# Antibody Fv against the Rhodospirillales helix-turn-helix domain-containing protein

The target is a helix-turn-helix domain-containing protein from Rhodospirillales.

Target: MGFLMSMDESPSHAAANLAKSGRIVGFQINSARQERNLTRRDLGDLLGVSPEQVERYETGEEAVPAGKLYRISELFGLPVTDFFRQPD

Starting design, heavy chain (H:) and light chain (L:), each numbered sequentially: VH: EVQLVQSGAEVKKPGSSVKVSCKASGGSFRNLLLSWVRQAPGQGLEWMGGYFIKPGTTNYAQKFQGRVTITADESTSTAYMELSSLRSEDTAVYYCAREELLYSESSGDYQPVLLYWGQGTLVTVSS VL: DIQMTQSPSSLSASVGDRVTITCRASQSIDSYLNWYQQKPGKAPKLLIYDASSLQSGVPSRFSGSGSGTDFTLTISSLQPEDFATYYCQQSLPLPYTFGQGTKLEIK

In silico complex, binder last:
Amino acid sequence: MGFLMSMDESPSHAAANLAKSGRIVGFQINSARQERNLTRRDLGDLLGVSPEQVERYETGEEAVPAGKLYRISELFGLPVTDFFRQPD
Amino acid sequence: EVQLVQSGAEVKKPGSSVKVSCKASGGSFRNLLLSWVRQAPGQGLEWMGGYFIKPGTTNYAQKFQGRVTITADESTSTAYMELSSLRSEDTAVYYCAREELLYSESSGDYQPVLLYWGQGTLVTVSS
Amino acid sequence: DIQMTQSPSSLSASVGDRVTITCRASQSIDSYLNWYQQKPGKAPKLLIYDASSLQSGVPSRFSGSGSGTDFTLTISSLQPEDFATYYCQQSLPLPYTFGQGTKLEIK
Repeated sequence: MGFLMSMDESPSHAAANLAKSGRIVGFQINSARQERNLTRRDLGDLLGVSPEQVERYETGEEAVPAGKLYRISELFGLPVTDFFRQPD
Repeated sequence: EVQLVQSGAEVKKPGSSVKVSCKASGGSFRNLLLSWVRQAPGQGLEWMGGYFIKPGTTNYAQKFQGRVTITADESTSTAYMELSSLRSEDTAVYYCAREELLYSESSGDYQPVLLYWGQGTLVTVSS
Repeated sequence: DIQMTQSPSSLSASVGDRVTITCRASQSIDSYLNWYQQKPGKAPKLLIYDASSLQSGVPSRFSGSGSGTDFTLTISSLQPEDFATYYCQQSLPLPYTFGQGTKLEIK
């Protein structure tokens, strides 16, 4: 019974955790993109999205679809797991 | 319109290397994947590897890792594929193919396709 | 790597026939599947992308369907110029992989 009550209180914490995960992925994309001297337009062209949508991915405002995250990992030559690594 | 023109046919001995060129002309250049695909006589298509012109990342099929090197010269719009330690089973037509992103109404998104293909380069490996 | 299996490997058909070629992926590729036509001595030509989207300039007798692991290319009424080899190709993760091909011959 206590687990059901904690799950009802979890939606705001679950949303905050998803937002943190999105910000981590976005931070890693931004960092890797800049390290390779790509503009947001350059990356957007590679993904078929606008530079504004790249910005939303990078801030965590919009989640990166799995297919696009695979594409990002391929064009950067990084394992997909690198994008989930906490910043130092 | 993008056109891909490849270097001419080659006859090679086992143990040597071959370097095939692929010159792109026309159309708008985007930093999309340029692939190399081969086809042995009477056989299917086999992807060997590819190169993102920007940021210069290579991806190789595991079968060719260590034997294939893909490079490009942006100033001449020319890509190269070098295959080393040639064997008779490497006899094939080698294609370069350039990716484009095409909009799909069914997914509401842009999708990568190998849209533009070179004419192919026959490499024959015989003793 | 994702293995793509085409069926049949070859088939014979007459002009006007309806033809179906199938392609199965070893794991789900959602809709990330392209179909190519290849005639002897020529490079492959894109027909269908994203499982069901028809490439510009391809006749409407060609159609594609499927998602996940099972995909189908259909030619509704064969024309003489349709006798060729057909390949499916997954386009999600690298390495790209092709089916082994289906050779369509005149009966």

Every structure here was computed, and whether a change raised, lowered or preserved binding was likewise judged by computation, not measured.

## 1. H:Phe52→Trp with H:Tyr110→Asp

Against the target, the H:Phe52→Trp, H:Tyr110→Asp form was predicted to perform far worse than the template, here the starting design, which was kept. In the template, H:Phe52 in CDR-H2 packed against the target's Arg71, Glu74 and Leu75, while H:Tyr110 in CDR-H3 lay against the target's Gly48. Neither replacement could be placed reliably. The likely reason is that Asp could not replace Tyr's broad aromatic surface, but Trp's extra bulk was tested at the same time, so the blame cannot be divided.

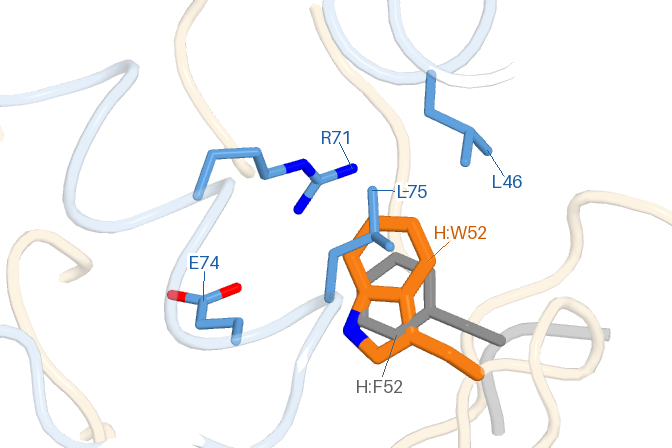
Close-up of H:Phe52→Trp beside the target's Leu46, Arg71, Glu74 and Leu75, with the old side chain in gray, the new one in orange and the target's residues in blue. Only one of the repeated predictions is pictured each time, with dashes for its possible hydrogen bonds; the text goes by what most predictions agree on, which may be fewer bonds.

## 2. H:Thr57→Ile with H:Asp109→Tyr

The binder was altered by H:Thr57→Ile and H:Asp109→Tyr, and its grip on the target was thereby predicted to be much looser. The template stayed as it was. H:Thr57, in CDR-H2, had packed on the target's Leu75 and hydrogen-bonded to that residue's backbone through its side chain. H:Asp109, in CDR-H3, had formed a salt bridge with the target's Lys68. Ile has no polar side-chain group and Tyr carries no negative charge, so both polar links were probably lost. The positions of the new side chains were uncertain, and the two effects were not separated.

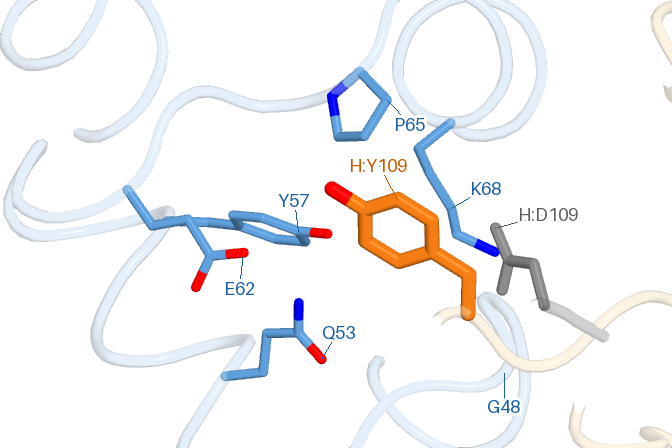
Close-up of H:Asp109→Tyr with the target's Gly48, Gln53, Tyr57, Glu62, Pro65 and Lys68.

## 3. L:Leu92→Tyr

The L:Leu92→Tyr variant probably bound far less strongly than the template, so the edit was dropped. L:Leu92, in CDR-L3, had packed on the target's Gly67. Tyr packed on the target's Tyr70 instead, and the binder settled in a shifted position. Tyr is larger than Leu and carries a polar hydroxyl, which may have suited this spot poorly. One new aromatic contact evidently did not make up for the shift.

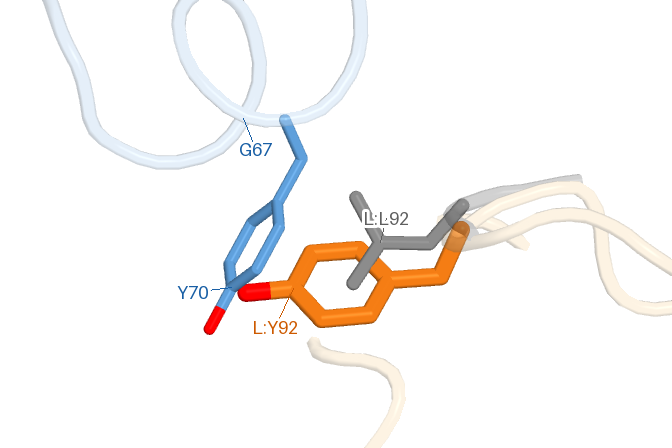
Close-up of L:Leu92→Tyr with the target's Gly67 and Tyr70.

## 4. L:Leu92→Phe with L:Pro93→Met

By prediction, L:Leu92→Phe with L:Pro93→Met appeared to boost binding, and this mutant became the new template. Both edits lie in CDR-L3. Where L:Leu92 had packed only on the target's Gly67, Phe packed on Ala66, Gly67 and Tyr70. L:Pro93 had made only slight contact with the target's Glu74, whereas Met packed on Tyr70. Larger nonpolar side chains probably covered more of this surface, though the pair was never split.

Other contacts moved too. The side chain of H:Asn59 gained a hydrogen bond to the backbone of the target's Glu74, while H:Phe52 no longer packed on Arg71 and L:Tyr96 lost its hydrogen bond to that same residue.

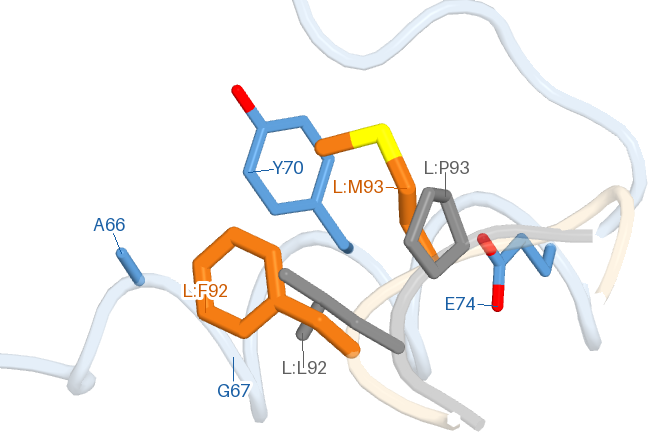
Close-up of L:Leu92→Phe and L:Pro93→Met with the target's Ala66, Gly67, Tyr70 and Glu74.

## 5. H:Leu101→Ala with L:Tyr32→Glu

Against the target, the H:Leu101→Ala, L:Tyr32→Glu form was predicted to perform far worse than the template, which was retained. H:Leu101, in CDR-H3, had touched the target's Asp45, Leu46, Leu47, Gly48 and Arg71 lightly; Ala kept only a faint contact with Gly48. L:Tyr32, in CDR-L1, had brushed Gly67 and Lys68, and Glu reached only Gly67. Both edits removed nonpolar surface, a plausible cause of the drop. H:Pro55 also stopped packing on the target's Leu38. New contacts from H:Phe52 and H:Pro112 to Arg71, and from the backbone of H:Tyr110 to Lys68, did not rescue the mutant.

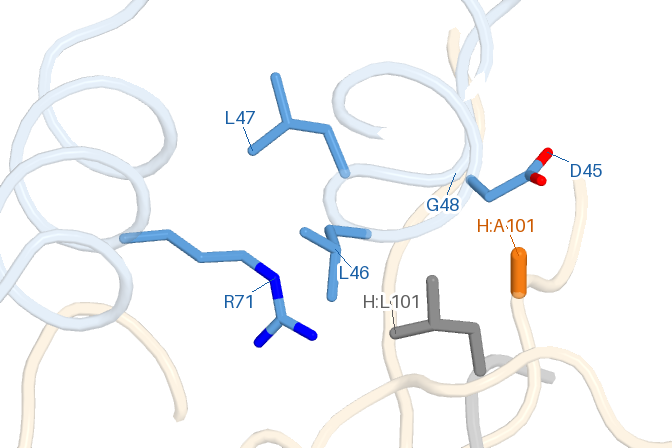
Close-up of H:Leu101→Ala with the target's Asp45, Leu46, Leu47, Gly48 and Arg71.

## 6. L:Phe92→Asn

The binder was altered by L:Phe92→Asn, and its grip on the target was thereby predicted to be much looser. The edit was not carried forward. In the template, L:Phe92 packed on the target's Ala66, Gly67 and Tyr70; Asn made only slight contact with Tyr70. Asn is smaller and polar, so it probably could not fill the space or replace the nonpolar contact. This was a single edit, so the predicted loss belongs to this position.

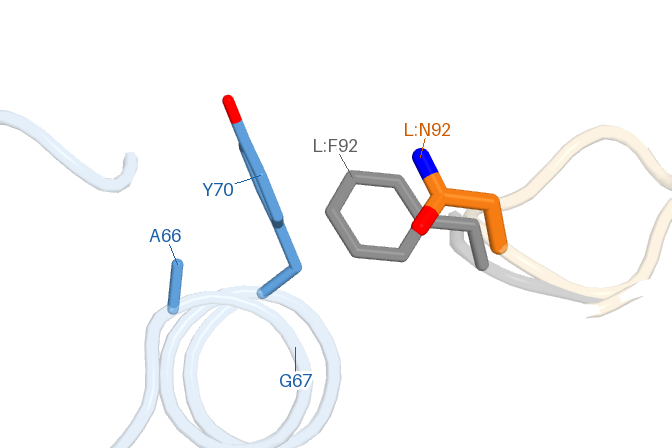
Close-up of L:Phe92→Asn with the target's Ala66, Gly67 and Tyr70.

## 7. H:Thr57→Ala

The H:Thr57→Ala variant probably bound less strongly than the template, and Thr was kept. H:Thr57 both packed on the target's Leu75 and hydrogen-bonded to its backbone. Ala was left with light contact to Glu74 and Leu75. Without a hydroxyl, Ala could not make the side-chain hydrogen bond, which probably explains much of the loss.

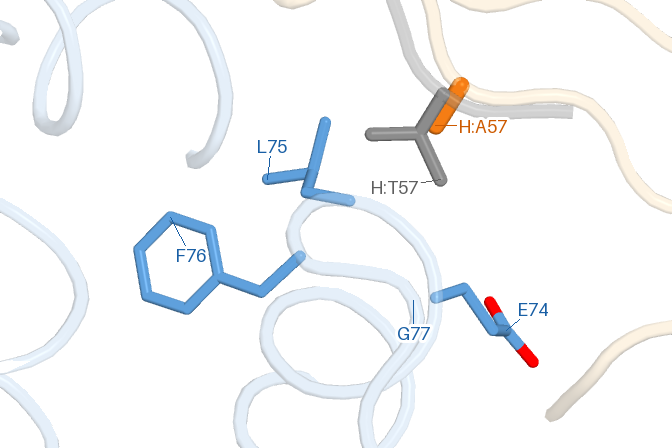
Close-up of H:Thr57→Ala with the target's Glu74, Leu75, Phe76 and Gly77.

## 8. L:Asp30→Ile

By prediction, L:Asp30→Ile appeared to be neutral, and the template kept its Asp. This CDR-L1 residue had no steady contact with the target, and Ile made none either. With nothing gained or lost at the interface, a similar prediction is unsurprising.

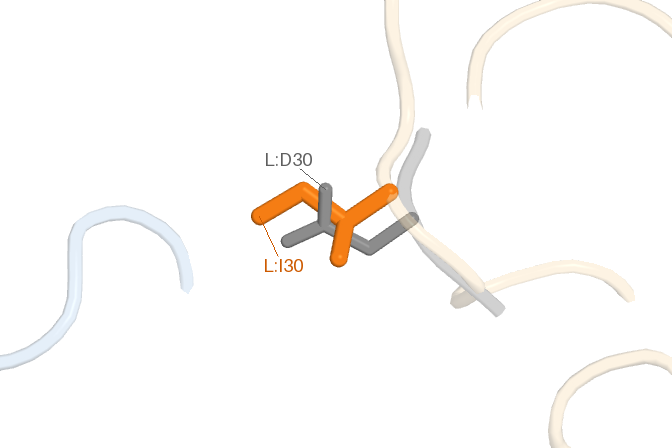
Close-up of L:Asp30→Ile, with no target residue close enough to be drawn.

## 9. L:Met93→Trp

Against the target, the L:Met93→Trp form was predicted to perform far worse than the template, so Met stayed. Both Met and Trp packed on the target's Tyr70. The recorded difference was next door, where L:Phe92 no longer packed on Gly67. Trp is much bulkier than Met and may have disturbed its neighbor.

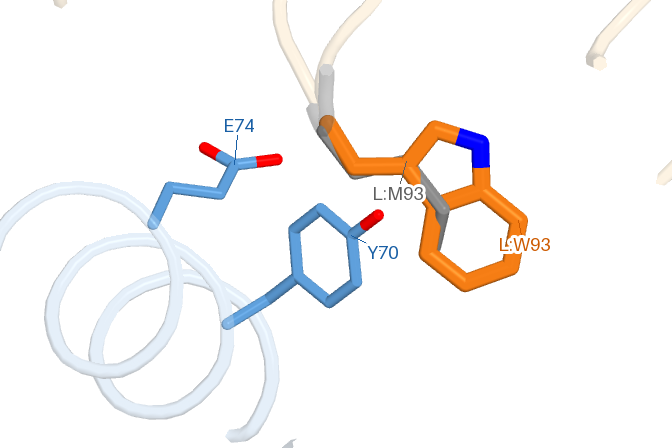
Close-up of L:Met93→Trp with the target's Tyr70 and Glu74.

## 10. H:Asn59→Asp

The binder was altered by H:Asn59→Asp, and its grip on the target was thereby predicted to be loosened. The template kept Asn. This CDR-H2 side chain had hydrogen-bonded to the backbone of the target's Glu74; Asp had only a faint contact there. The two side chains are close in size, but Asp is negatively charged, as is Glu74, so repulsion is a likely cause.

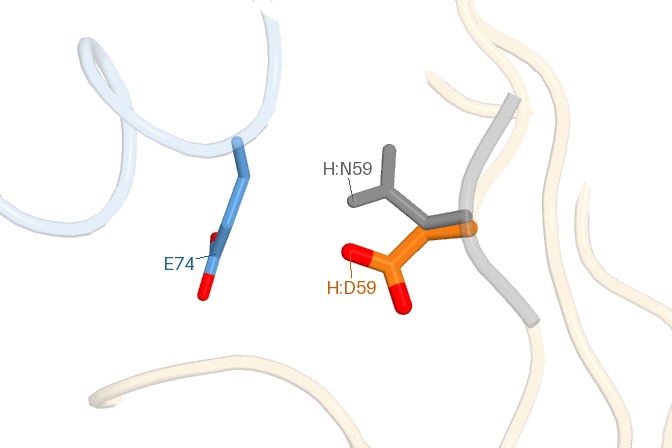
Close-up of H:Asn59→Asp with the target's Glu74.

## 11. H:Pro112→Asp with L:Phe92→Tyr

The H:Pro112→Asp, L:Phe92→Tyr variant probably bound far less strongly than the template, and neither edit was kept. H:Pro112, in CDR-H3, had only grazed the target's Arg71, while L:Phe92 had packed on Ala66, Gly67 and Tyr70. Neither new side chain had a dependable position. Asp might have been expected to attract the positive Arg71, but no such contact could be relied on. Tyr's added hydroxyl may have been unwelcome on the nonpolar patch, although the paired edit leaves that unproven.

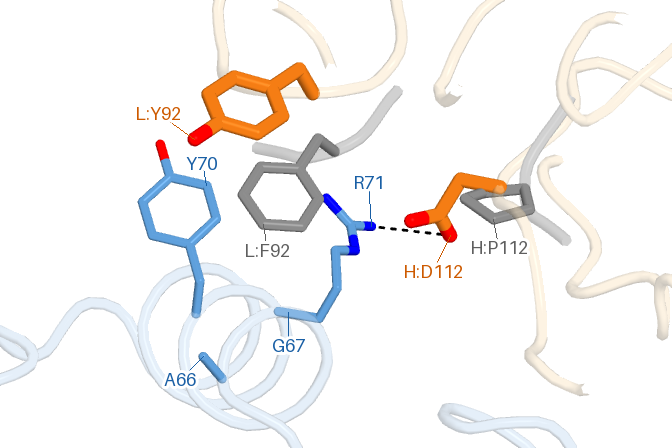
Close-up of L:Phe92→Tyr and H:Pro112→Asp with the target's Ala66, Gly67, Tyr70 and Arg71.

## 12. L:Asp30→Tyr

By prediction, L:Asp30→Tyr appeared to boost binding, and the edit was carried into the template. L:Asp30 had no steady contact with the target, whereas Tyr packed on Ala66. Its larger aromatic side chain probably reached a nonpolar surface that neither Asp nor Ile had engaged.

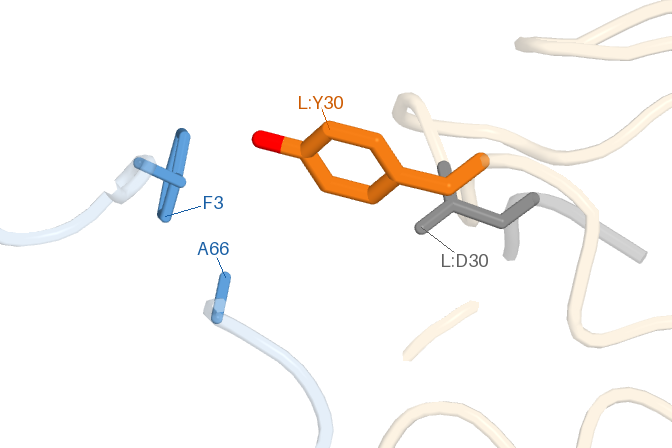
Close-up of L:Asp30→Tyr with the target's Phe3 and Ala66.

## 13. H:Thr58→Ala with H:Leu115→Ala

Against the target, the H:Thr58→Ala, H:Leu115→Ala form was predicted to perform on a par with the template, which was left unchanged. H:Thr58, in CDR-H2, and H:Leu115, in CDR-H3, had no steady target contact before or after the edits. That fits the small effect. H:Phe52 regained its packing on the target's Arg71, but without a clear predicted benefit.

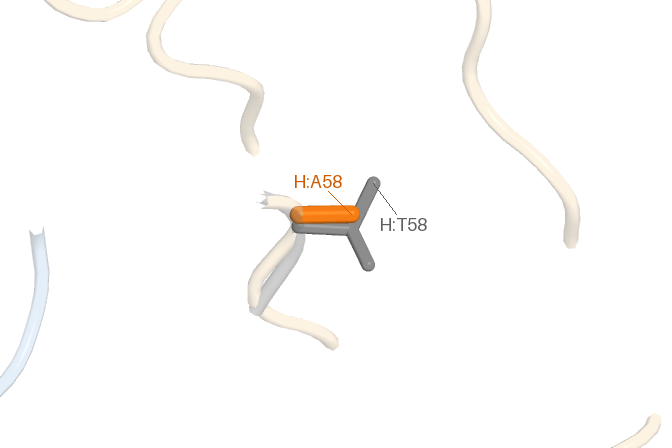
Close-up of H:Thr58→Ala, with no target residue close enough to be drawn.

## 14. H:Ile53→Pro with H:Thr58→Ala

The binder was altered by H:Ile53→Pro and H:Thr58→Ala, and its grip on the target was predicted to stay about the same. The template was not changed. Both positions are in CDR-H2, and neither steadily touched the target with its old or new side chain. H:Phe52 packed on Arg71 and H:Pro55 on Arg36, yet these extra contacts brought no clear predicted gain.

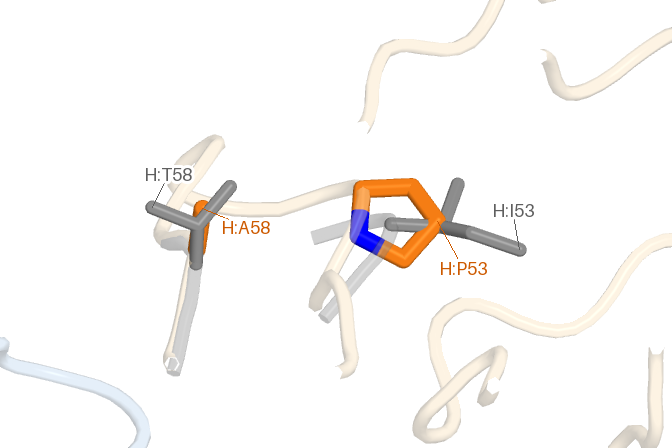
Close-up of H:Ile53→Pro and H:Thr58→Ala, with no target residue close enough to be drawn.

## 15. H:Pro55→Ala with H:Leu101→Asp

The H:Pro55→Ala, H:Leu101→Asp variant probably bound far less strongly than the template, which kept both original residues. H:Pro55, in CDR-H2, had packed on the target's Leu75. H:Leu101 had lightly touched Asp45, Leu46, Leu47, Gly48 and Arg71. Neither replacement could be positioned with confidence. A charged Asp probably fits poorly near Leu46 and Leu47, but the smaller Ala at position 55 may have contributed.

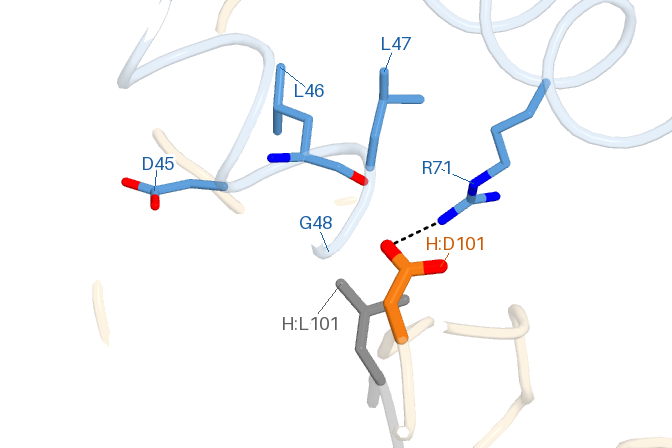
Close-up of H:Leu101→Asp with the target's Asp45, Leu46, Leu47, Gly48 and Arg71.

## 16. H:Glu99→Arg with L:Phe92→Met

By prediction, H:Glu99→Arg with L:Phe92→Met appeared to compromise binding severely, and the template was retained. H:Glu99, in CDR-H3, had formed a salt bridge with the target's Arg71, and L:Phe92 had packed on Ala66, Gly67 and Tyr70. Neither new side chain settled reliably. Arg would set positive charge against positive charge, a likely source of trouble, but the loss of Phe's aromatic ring could also have mattered.

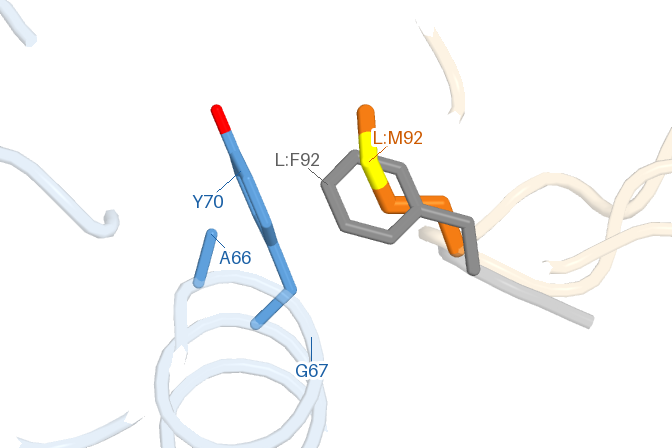
Close-up of L:Phe92→Met with the target's Ala66, Gly67 and Tyr70.

## Final design

The best design was the mutant from section 12, which combined L:Leu92→Phe, L:Pro93→Met and L:Asp30→Tyr. It was predicted to bind better than the starting design, with moderate confidence in its modelled interface.

Final design: VH: EVQLVQSGAEVKKPGSSVKVSCKASGGSFRNLLLSWVRQAPGQGLEWMGGYFIKPGTTNYAQKFQGRVTITADESTSTAYMELSSLRSEDTAVYYCAREELLYSESSGDYQPVLLYWGQGTLVTVSS VL: DIQMTQSPSSLSASVGDRVTITCRASQSIYSYLNWYQQKPGKAPKLLIYDASSLQSGVPSRFSGSGSGTDFTLTISSLQPEDFATYYCQQSFMLPYTFGQGTKLEIK

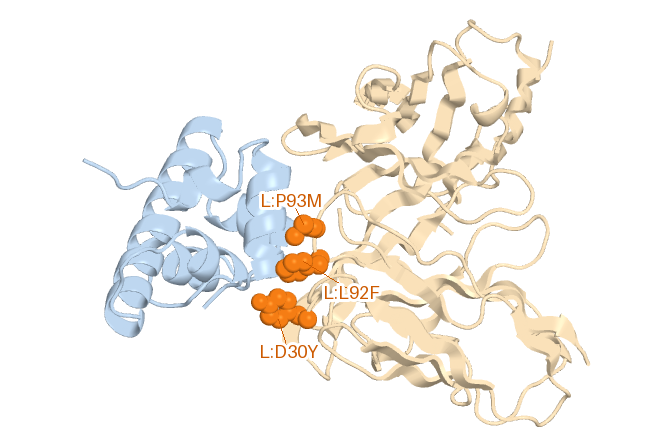
The whole final complex, with the target in pale blue, the binder in pale orange and the side chains that differ from the start as orange spheres.

## What this target wants from a binder

On the light chain, the predictions favored nonpolar and aromatic cover over the target's Ala66, Gly67 and Tyr70. Phe was the best-supported choice at L:92: Asn failed there alone, Tyr failed alone in the starting design, and Tyr and Met each failed later alongside another edit. Met at L:93 was favored over Trp, but its advantage over Pro was never isolated. At L:30, Tyr added contact with Ala66, while Ile changed little.

On the heavy chain, the predictions favored a side chain at H:57 that can both hydrogen-bond to the backbone of Leu75 and pack on it, as Thr does. Asn at H:59 was favored over Asp, which would bring negative charge close to Glu74, although the final model did not show Asn's hydrogen bond among its main contacts.

Charge matching also appeared useful: H:Glu99 faced Arg71, H:Asp109 faced Lys68, and H:Lys54 faced Asp42. The first two were disturbed only in paired edits, and the third was never changed, so their separate worth remains open. The same caution covers H:Phe52, H:Pro55, H:Leu101 and H:Tyr110, where every replacement came with a second edit and the predicted loss was large. Keeping them is the safer reading.

The predictions advise against polar replacements on the Ala66–Tyr70 patch, excess bulk at L:93 and mismatched charge near Glu74. H:53, H:58 and H:115 looked tolerant in the combinations tried, so they offer room for change but little evident leverage on binding.